# Fitting a nanobody to the helical face of YdgT

The surface this nanobody covers on YdgT, a transcription modulator from Symbiopectobacterium, is mostly helical. It mixes hydrophobic side chains, including a tryptophan and a pair of isoleucines, with an aspartate and several positively charged residues.

Target sequence: MTTAEYLLKFRKVNTLDSLEKLYDHLNYSLTDNKEIINMSRAADHRRAELSTGGKLYDLGCIPKSVWRFVL

Starting nanobody: QVQLVESGGGVVQPGRSLRLSCAASGFTFDFGAEGWYRQAPGKQRELVASIQSIADIINYADSVKGRFTISRDNSKNTMYLQMNSLKPEDTAVYYCAKSYSYFSRGYDYWGQGTQVTVSS

Folding the sequences together gives this model.
């Protein structure tokens, strides 16, 4: 699955707690490195969205100022 | 297959410098987080330096600030640790580590380590 497809999965949850549970499940069950990378990028993107009030961003469009605020 | 290989360790006198390298294969250093850790005999592994790729955040342990510098060369897919003004207390096995996530959730991959010994 692509990063965009994983992001659709993560956008089905709306709290950081539920996001981390879904992330932990996928990280435990995936064994293919490309899948883990695509999934992890999507999870980080969704963490940023949820950490800034749930605003949706396109992939690659989260500004550095937002990342520095939430990291 | 993801692999991290450290090199550049050795035996040096106090006050000298070493440069460690961490060559990556199976992924790139252009996302997530990377870092250097060290473990001295009888001690827990401790963070030395880290870099978070997207926000350009670099952190150093207090004991190495001003002496060590972390850097990357993405064209060579290699991370570096420049270690200046080395002290006997810097003696340890040095490991590079990689996380796929920008958030601090621990590191997914570790190298085998390279020995640094600082002695008179």
């Amino acid at each position: 699955m692509t990063t965009a497809e994983y992001l659709l999965k993560f956008r089905k949850v709306n709290t950081l707690d539920s996001l981390e549970k879904l992330y932990d499940h996928l990280n435990y069950s995936l064994t293919d490195n490309k899948e883990i990378i695509n999934m992890s990028r999507a999870a980080d993107h969704r963490r940023a969205e949820l950490s800034t009030g749930g605003k949706l961003y396109d992939l690659g469009c989260i500004p550095k100022s937002v990342w520095r605020f939430v990291l | 297959q993801v692999q991290l290989v450290e090199s550049g360790g050795g035996v040096v006198q106090p006050g000298r410098s070493l440069r460690l390298s961490c060559a990556a294969s199976g992924f790139t250093f252009d996302f997530g987080a990377e870092g250097w850790y060290r473990q001295a005999p009888g001690k827990q592994r401790e963070l030395v330096a880290s870099i978070q790729s997207i926000a350009d955040i670099i952190n150093y342990a207090d004991s190495v600030k001003g002496r060590f510098t972390i850097s990357r060369d993405n064209s060579k897919n290699t991370m570096y640790l420049q270690m200046n003004s080395l002290k006997p207390e810097d003696t340890a096995v040095y490991y590079c580590a990689k996380s796929y996530s920008y958030f601090s959730r621990g590191y997914d991959y570790w190298g085998q380590g390279t020995q640094v010994t600082v002695s008179s």

Residues are numbered sequentially along each chain, so the binder's numbers follow no antibody scheme. However plausible they look, the structures and binding effects described here are computed predictions, not measurements. Each trial makes one change to the baseline, the best design so far, in one of its three binding loops (CDR1, CDR2 and CDR3).

## Trial 1: A55W

Binder A55, in CDR2, rests against target R68 and hydrogen-bonds to it through the backbone. Does a change to tryptophan improve predicted recognition of the target?

Prediction: No, recognition worsens, and the baseline stands. The variant has no reliable modelled placement on the target. A bulky indole may not fit where the loop's backbone comes so close to R68.

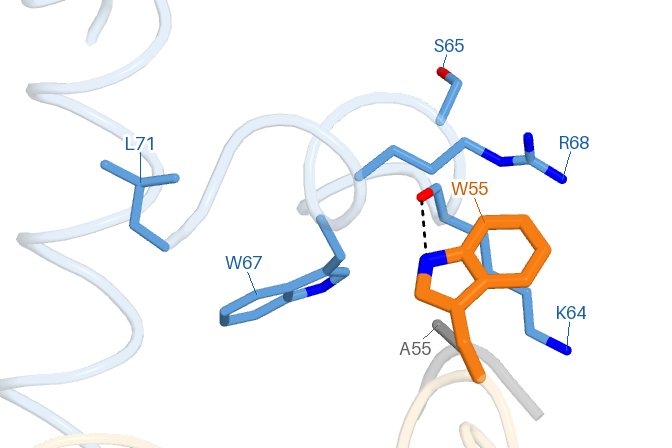
A55W with target K64, W67, R68 and L71, showing the old side chain in gray, the new one in orange and target residues in blue. Here and below, any dashes link polar atoms that lie close in one sampled model; a bond that most other predictions lack is treated as absent in the text.

## Trial 2: Y102R

Binder Y102, in CDR3, lies against target D44 and W67, and its backbone hydrogen-bonds to D44. Does arginine here weaken the modelled interaction?

Prediction: Yes, the interaction weakens, so the change is dropped. No dependable bound arrangement emerges to show why. A nearby aspartate, it seems, is not enough to make a long, positively charged side chain welcome.

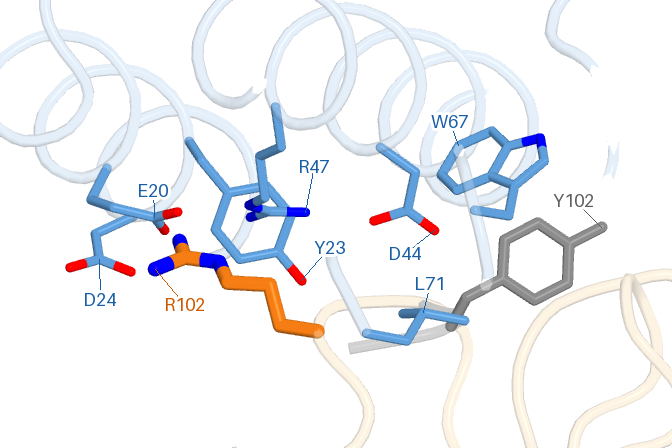
Y102R laid onto the earlier design's pose, with target residues including D44, R47 and W67.

## Trial 3: Y102N

The same binder tyrosine, with its contacts to target D44 and W67, now becomes asparagine. Does Y102N make the binder stickier in the computed complex?

Prediction: Yes, stickier, and Y102N enters the baseline. N102 keeps the backbone hydrogen bond to D44 and adds one from its side chain, while leaving W67. Elsewhere, binder S101 meets target Y23 and binder D108 hydrogen-bonds to target N27. Binder A55 loses its contacts with target R68, and binder F103 parts from target L71. A compact, neutral, polar residue may suit the space beside D44 better than tyrosine or arginine does.

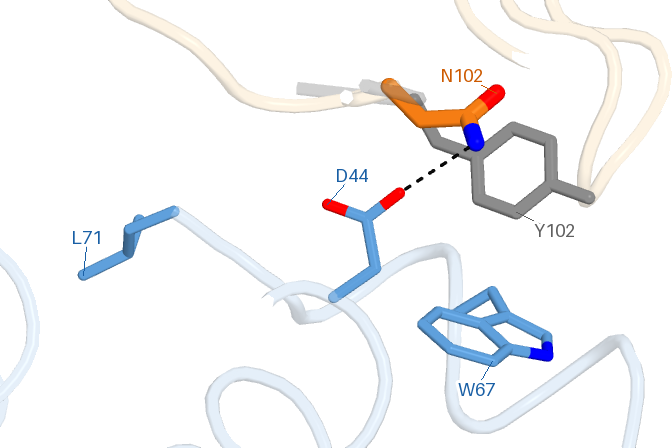
Y102N with target D44, W67 and L71.

## Trial 4: F103T

In the new baseline, the ring of binder F103 in CDR3 sits against target D44, W67 and V70. After a change to threonine, does predicted binding go down?

Prediction: Yes, it goes down, and F103 stays. T103 hydrogen-bonds to target D44 and R47 and touches L71, but reaches neither W67 nor V70. Binder A55 and I57 gain packing, while the salt bridge from binder D56 to target K64 disappears. The new polar bonds probably fail to repay the loss of a broad hydrophobic ring.

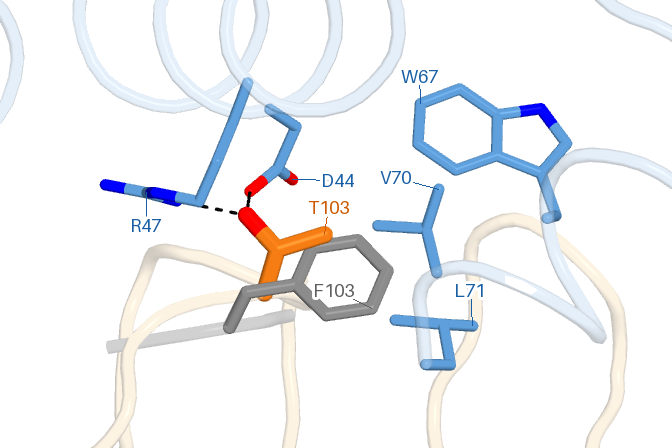
F103T with target D44, R47, W67, V70 and L71.

## Trial 5: F103Y

Tyrosine adds a hydroxyl to binder F103, the ring that meets target D44, W67 and V70. Could F103Y give a tighter predicted hold?

Prediction: No, the hold is looser, and the baseline is unchanged. Y103 keeps those neighbours, adds target R47 and L71, and hydrogen-bonds to the backbone of W67. These gains do not explain the decline, though stripping water from the hydroxyl may cost more than its new bond returns.

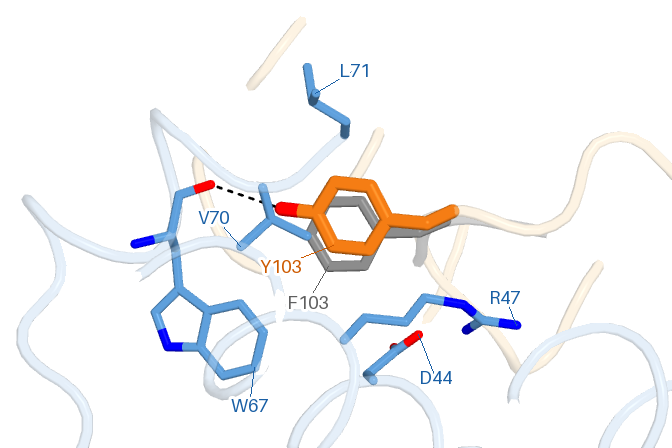
F103Y with target D44, R47, W67, V70 and L71.

## Trial 6: S101F

Binder S101, in CDR3, touches target Y23 and hydrogen-bonds to both D44 and R47. What does phenylalanine here do to expected affinity?

Prediction: It lowers affinity sharply, so serine remains. The variant cannot be placed on the target with confidence. Phenylalanine has no hydroxyl to make the serine's bonds, and its ring probably crowds this polar site.

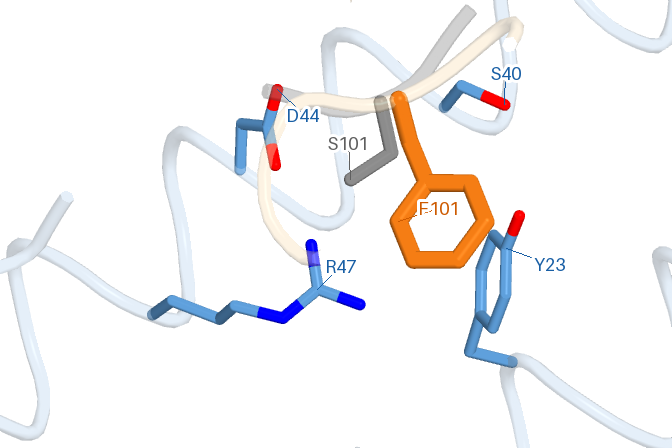
S101F with target Y23, S40, D44 and R47.

## Trial 7: D56A

Binder D56, in CDR2, forms a salt bridge with target K64. Does trimming it to alanine improve modelled recognition?

Prediction: No, recognition worsens, and D56 is kept. A56 makes no lasting contact with the target. The simplest reading is that the charge pair helps secure CDR2 and a methyl group cannot replace it.

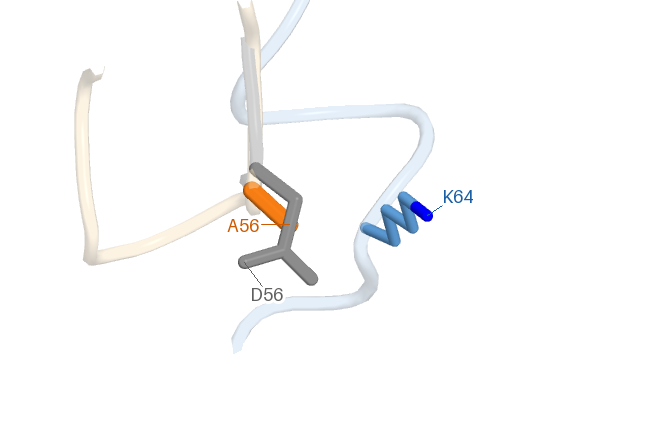
D56A with target K64.

## Trial 8: S101K

Lysine now replaces binder S101, the neighbour of target Y23 and hydrogen-bond partner of D44 and R47. Does S101K weaken the computed interaction?

Prediction: Yes, it weakens greatly, and the change is discarded. No trustworthy bound structure results. Lysine could in principle pair with D44, but it would also bring positive charge near R47. Together with S101F, this suggests a site that needs a small group able both to donate and to accept hydrogen bonds.

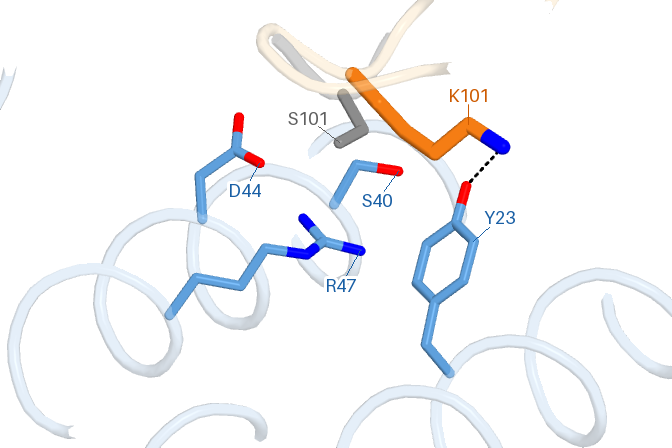
S101K with target Y23, S40, D44 and R47.

## Trial 9: S99G

Binder S99, in CDR3, only grazes target Y23. Is the binder expected to be stickier with glycine in its place?

Prediction: No, less sticky, so S99 stays. G99 has no persistent target contact, and so small a loss explains little. Glycine may make the loop more flexible and therefore costlier to hold in its bound shape.

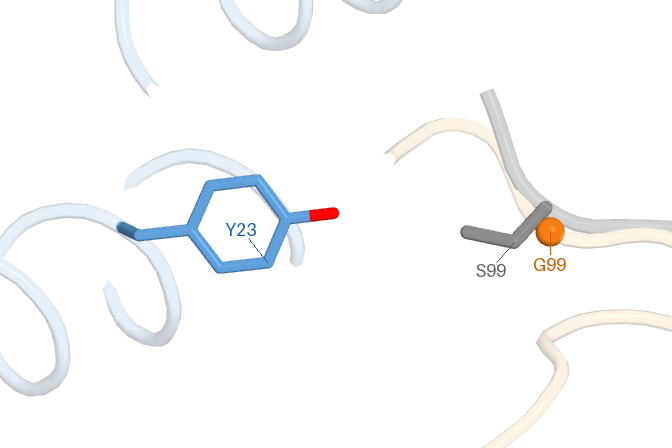
S99G with target Y23.

## Trial 10: F31W

Binder F31, in CDR1, leans on target I37. After a change to the larger tryptophan, does modelled binding go down?

Prediction: Yes, it goes down, and the baseline keeps F31. W31 lies against target R41 and D44 instead, hydrogen-bonding to D44. Binder D30 gains a salt bridge to R41 and binder F103 meets target R47, but binder D56 loses its bridge to target K64. The larger ring may shift the binder in a way that costs more than it gains.

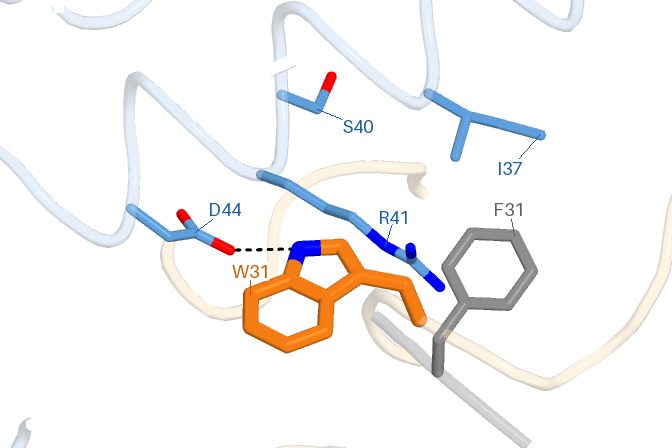
F31W with target I37, S40, R41 and D44.

## Trial 11: I54P

Binder I54, in CDR2, makes hydrophobic contact with target W67. Could proline here give a tighter computed hold?

Prediction: Yes, a tighter hold, and I54P joins Y102N in the baseline. P54 still rests on W67, so the contact differences lie elsewhere. Binder V2, in the framework, meets target N33, binder D30 forms a salt bridge with target R41, and binder F31 trades target I37 for D44. Binder S101 leaves target Y23, and binder N102 loses its side-chain bond to D44. Proline restricts the backbone and may hold CDR2 in a shape that seats the whole binder better.

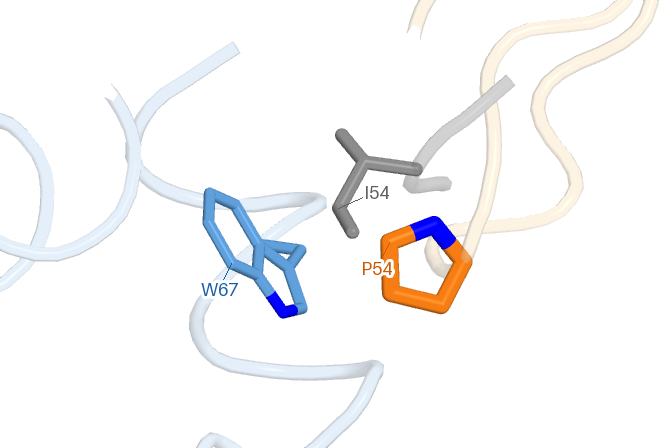
I54P with target W67.

## Trial 12: Q52W

Binder Q52, in CDR2, makes only glancing contact with target L71. Does tryptophan here improve predicted recognition?

Prediction: No, recognition becomes far worse, and Q52 is retained. The modelling finds no convincing way for this variant to sit on the target. The glutamine's faint contact does not explain such a fall, so it may have a role within the binder itself.

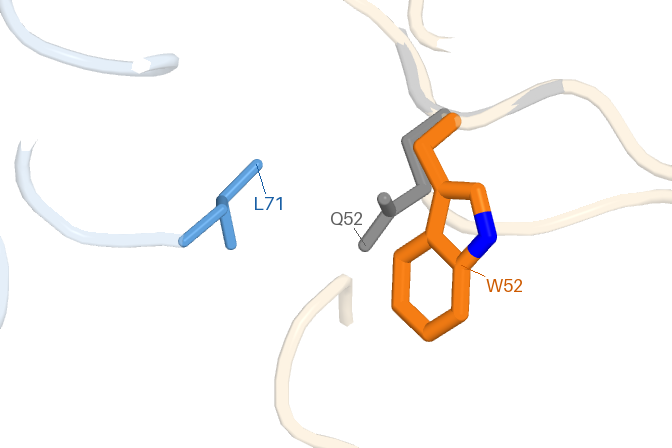
Q52W with target L71.

## Trial 13: F31Y

In the current baseline, binder F31 nestles against target R41, D44 and W67. Does adding a hydroxyl to make tyrosine weaken the modelled interaction?

Prediction: Yes, it weakens severely, and the change is set aside. The variant's position is too uncertain for its contacts to be read. As with tryptophan, a larger and more polar ring may suit this spot less well than phenylalanine.

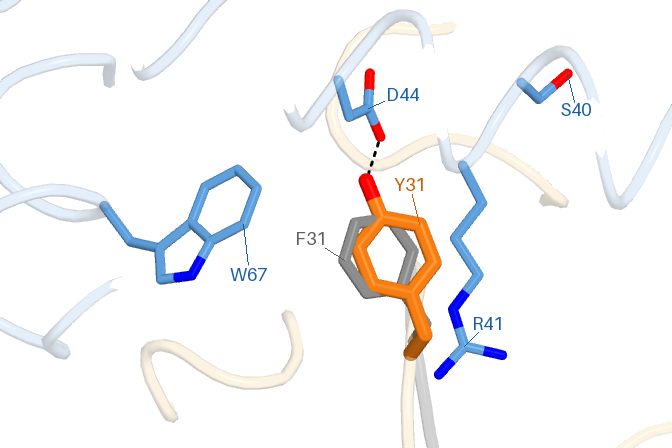
F31Y with target S40, R41, D44 and W67.

## Trial 14: Q52N

Asparagine keeps the amide of binder Q52, which just brushes target L71, on a side chain one carbon shorter. Is Q52N expected to make the binder stickier?

Prediction: No, far less sticky, so the baseline stands. N52 still brushes L71, and binder N102 regains a hydrogen bond to target D44, leaving the drop unexplained by contacts. Since both a larger and a shorter residue fare badly, glutamine's particular reach may support the shape of the loops.

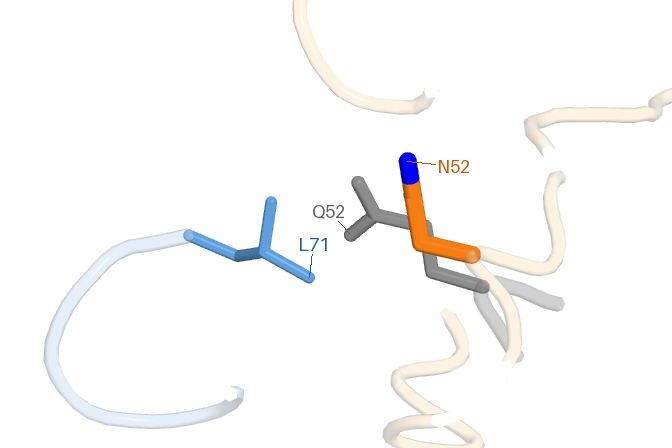
Q52N with target L71.

## Trial 15: Y100F

Binder Y100, in CDR3, covers target I36 and I37. When a change to phenylalanine removes its hydroxyl, does predicted binding go down?

Prediction: No, it goes up instead, and Y100F is carried forward with I54P and Y102N. F100 stays against I37 but no longer meets I36. No new contact accounts for the gain, although a wholly nonpolar ring may be a better match for the isoleucine surface.

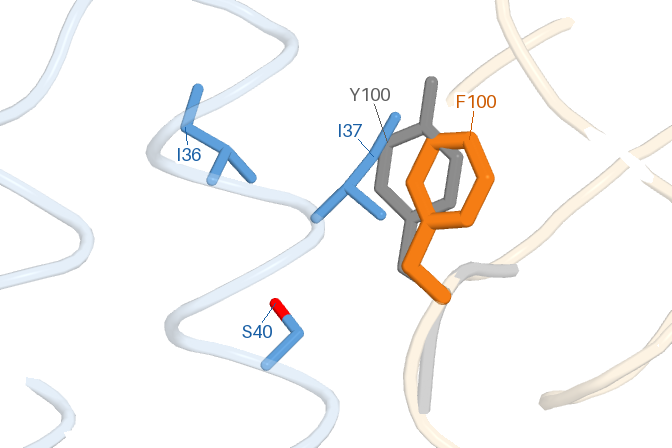
Y100F with target I36, I37 and S40.

## Trial 16: F31Y alongside Y100F

With F100 in the baseline, binder F31 still contacts target R41, D44 and W67. Could tyrosine give a tighter modelled hold in this setting?

Prediction: No, the hold is looser, and F31 remains. Y31 keeps the same neighbours and hydrogen-bonds to D44, while binder S101 loses its bond to target R47. The hydroxyl may disturb the polar network around D44. Tryptophan at this position also bonds to D44 without an overall benefit.

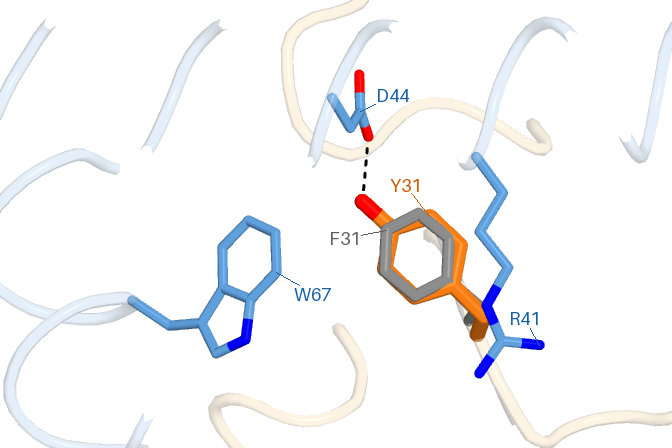
F31Y with target R41, D44 and W67.

## Trial 17: F103T alongside I54P and Y100F

Binder F103 now lies against target D44, R47 and L71. What does threonine do to predicted affinity on this baseline?

Prediction: It lowers affinity greatly, and the change is rejected. T103 touches only R47. Binder F31 moves from target D44 and W67 to I37 and S40, and binder A55 rests on target R68 but loses its backbone hydrogen bond there. The ring of F103 probably both fills space and helps keep the other loops seated.

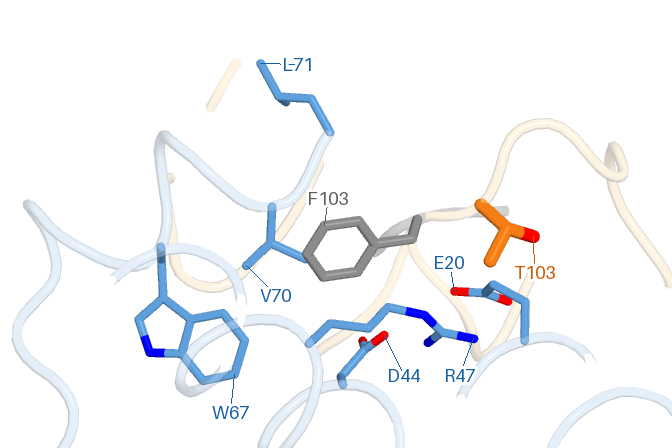
F103T with target E20, D44, R47, W67, V70 and L71.

## The final design

The best design overall comes from trial 15 and carries I54P, Y100F and Y102N. It is predicted to bind far better than the starting nanobody, and its interface is modelled with moderate confidence.

Final nanobody: QVQLVESGGGVVQPGRSLRLSCAASGFTFDFGAEGWYRQAPGKQRELVASIQSPADIINYADSVKGRFTISRDNSKNTMYLQMNSLKPEDTAVYYCAKSFSNFSRGYDYWGQGTQVTVSS

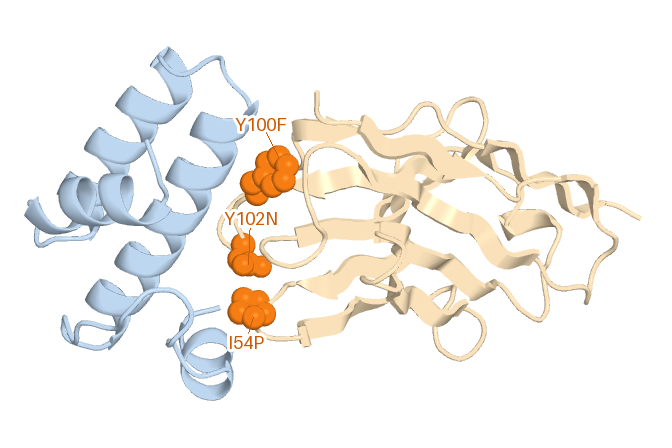
The whole final complex, with the target in pale blue, the binder in pale orange and the side chains that differ from the start as orange spheres.

## What this target wants from a binder

Around target D44 and R47, the predictions favor compact polar residues in CDR3. Binder S101 hydrogen-bonds to both, and binder N102 bonds to D44 through its backbone. On either side they favor phenylalanine, with binder F100 on target I37 and binder F103 against target D44, R47 and L71. CDR1 supplies another phenylalanine, F31, against target R41, D44 and W67.

In CDR2, the predictions favor proline at 54 on target W67, a small residue at 55 beside target R68, and a negative charge at 56 to pair with target K64. Binder Q52 and S99 appear worth keeping despite their scant contact. Binder D30 with target R41, binder I57 with target R68 and L71, and binder V2 and Y109 with target N33 complete the modelled interface, though no trial changes them.

The predictions argue against bulk at binder positions 55 and 101, long positive side chains at 101 and 102, larger or more polar rings at 31 and 103, and loss of the ring at 103. An added hydrogen bond is a poor guide by itself, since several variants gain one and are still predicted to bind more weakly.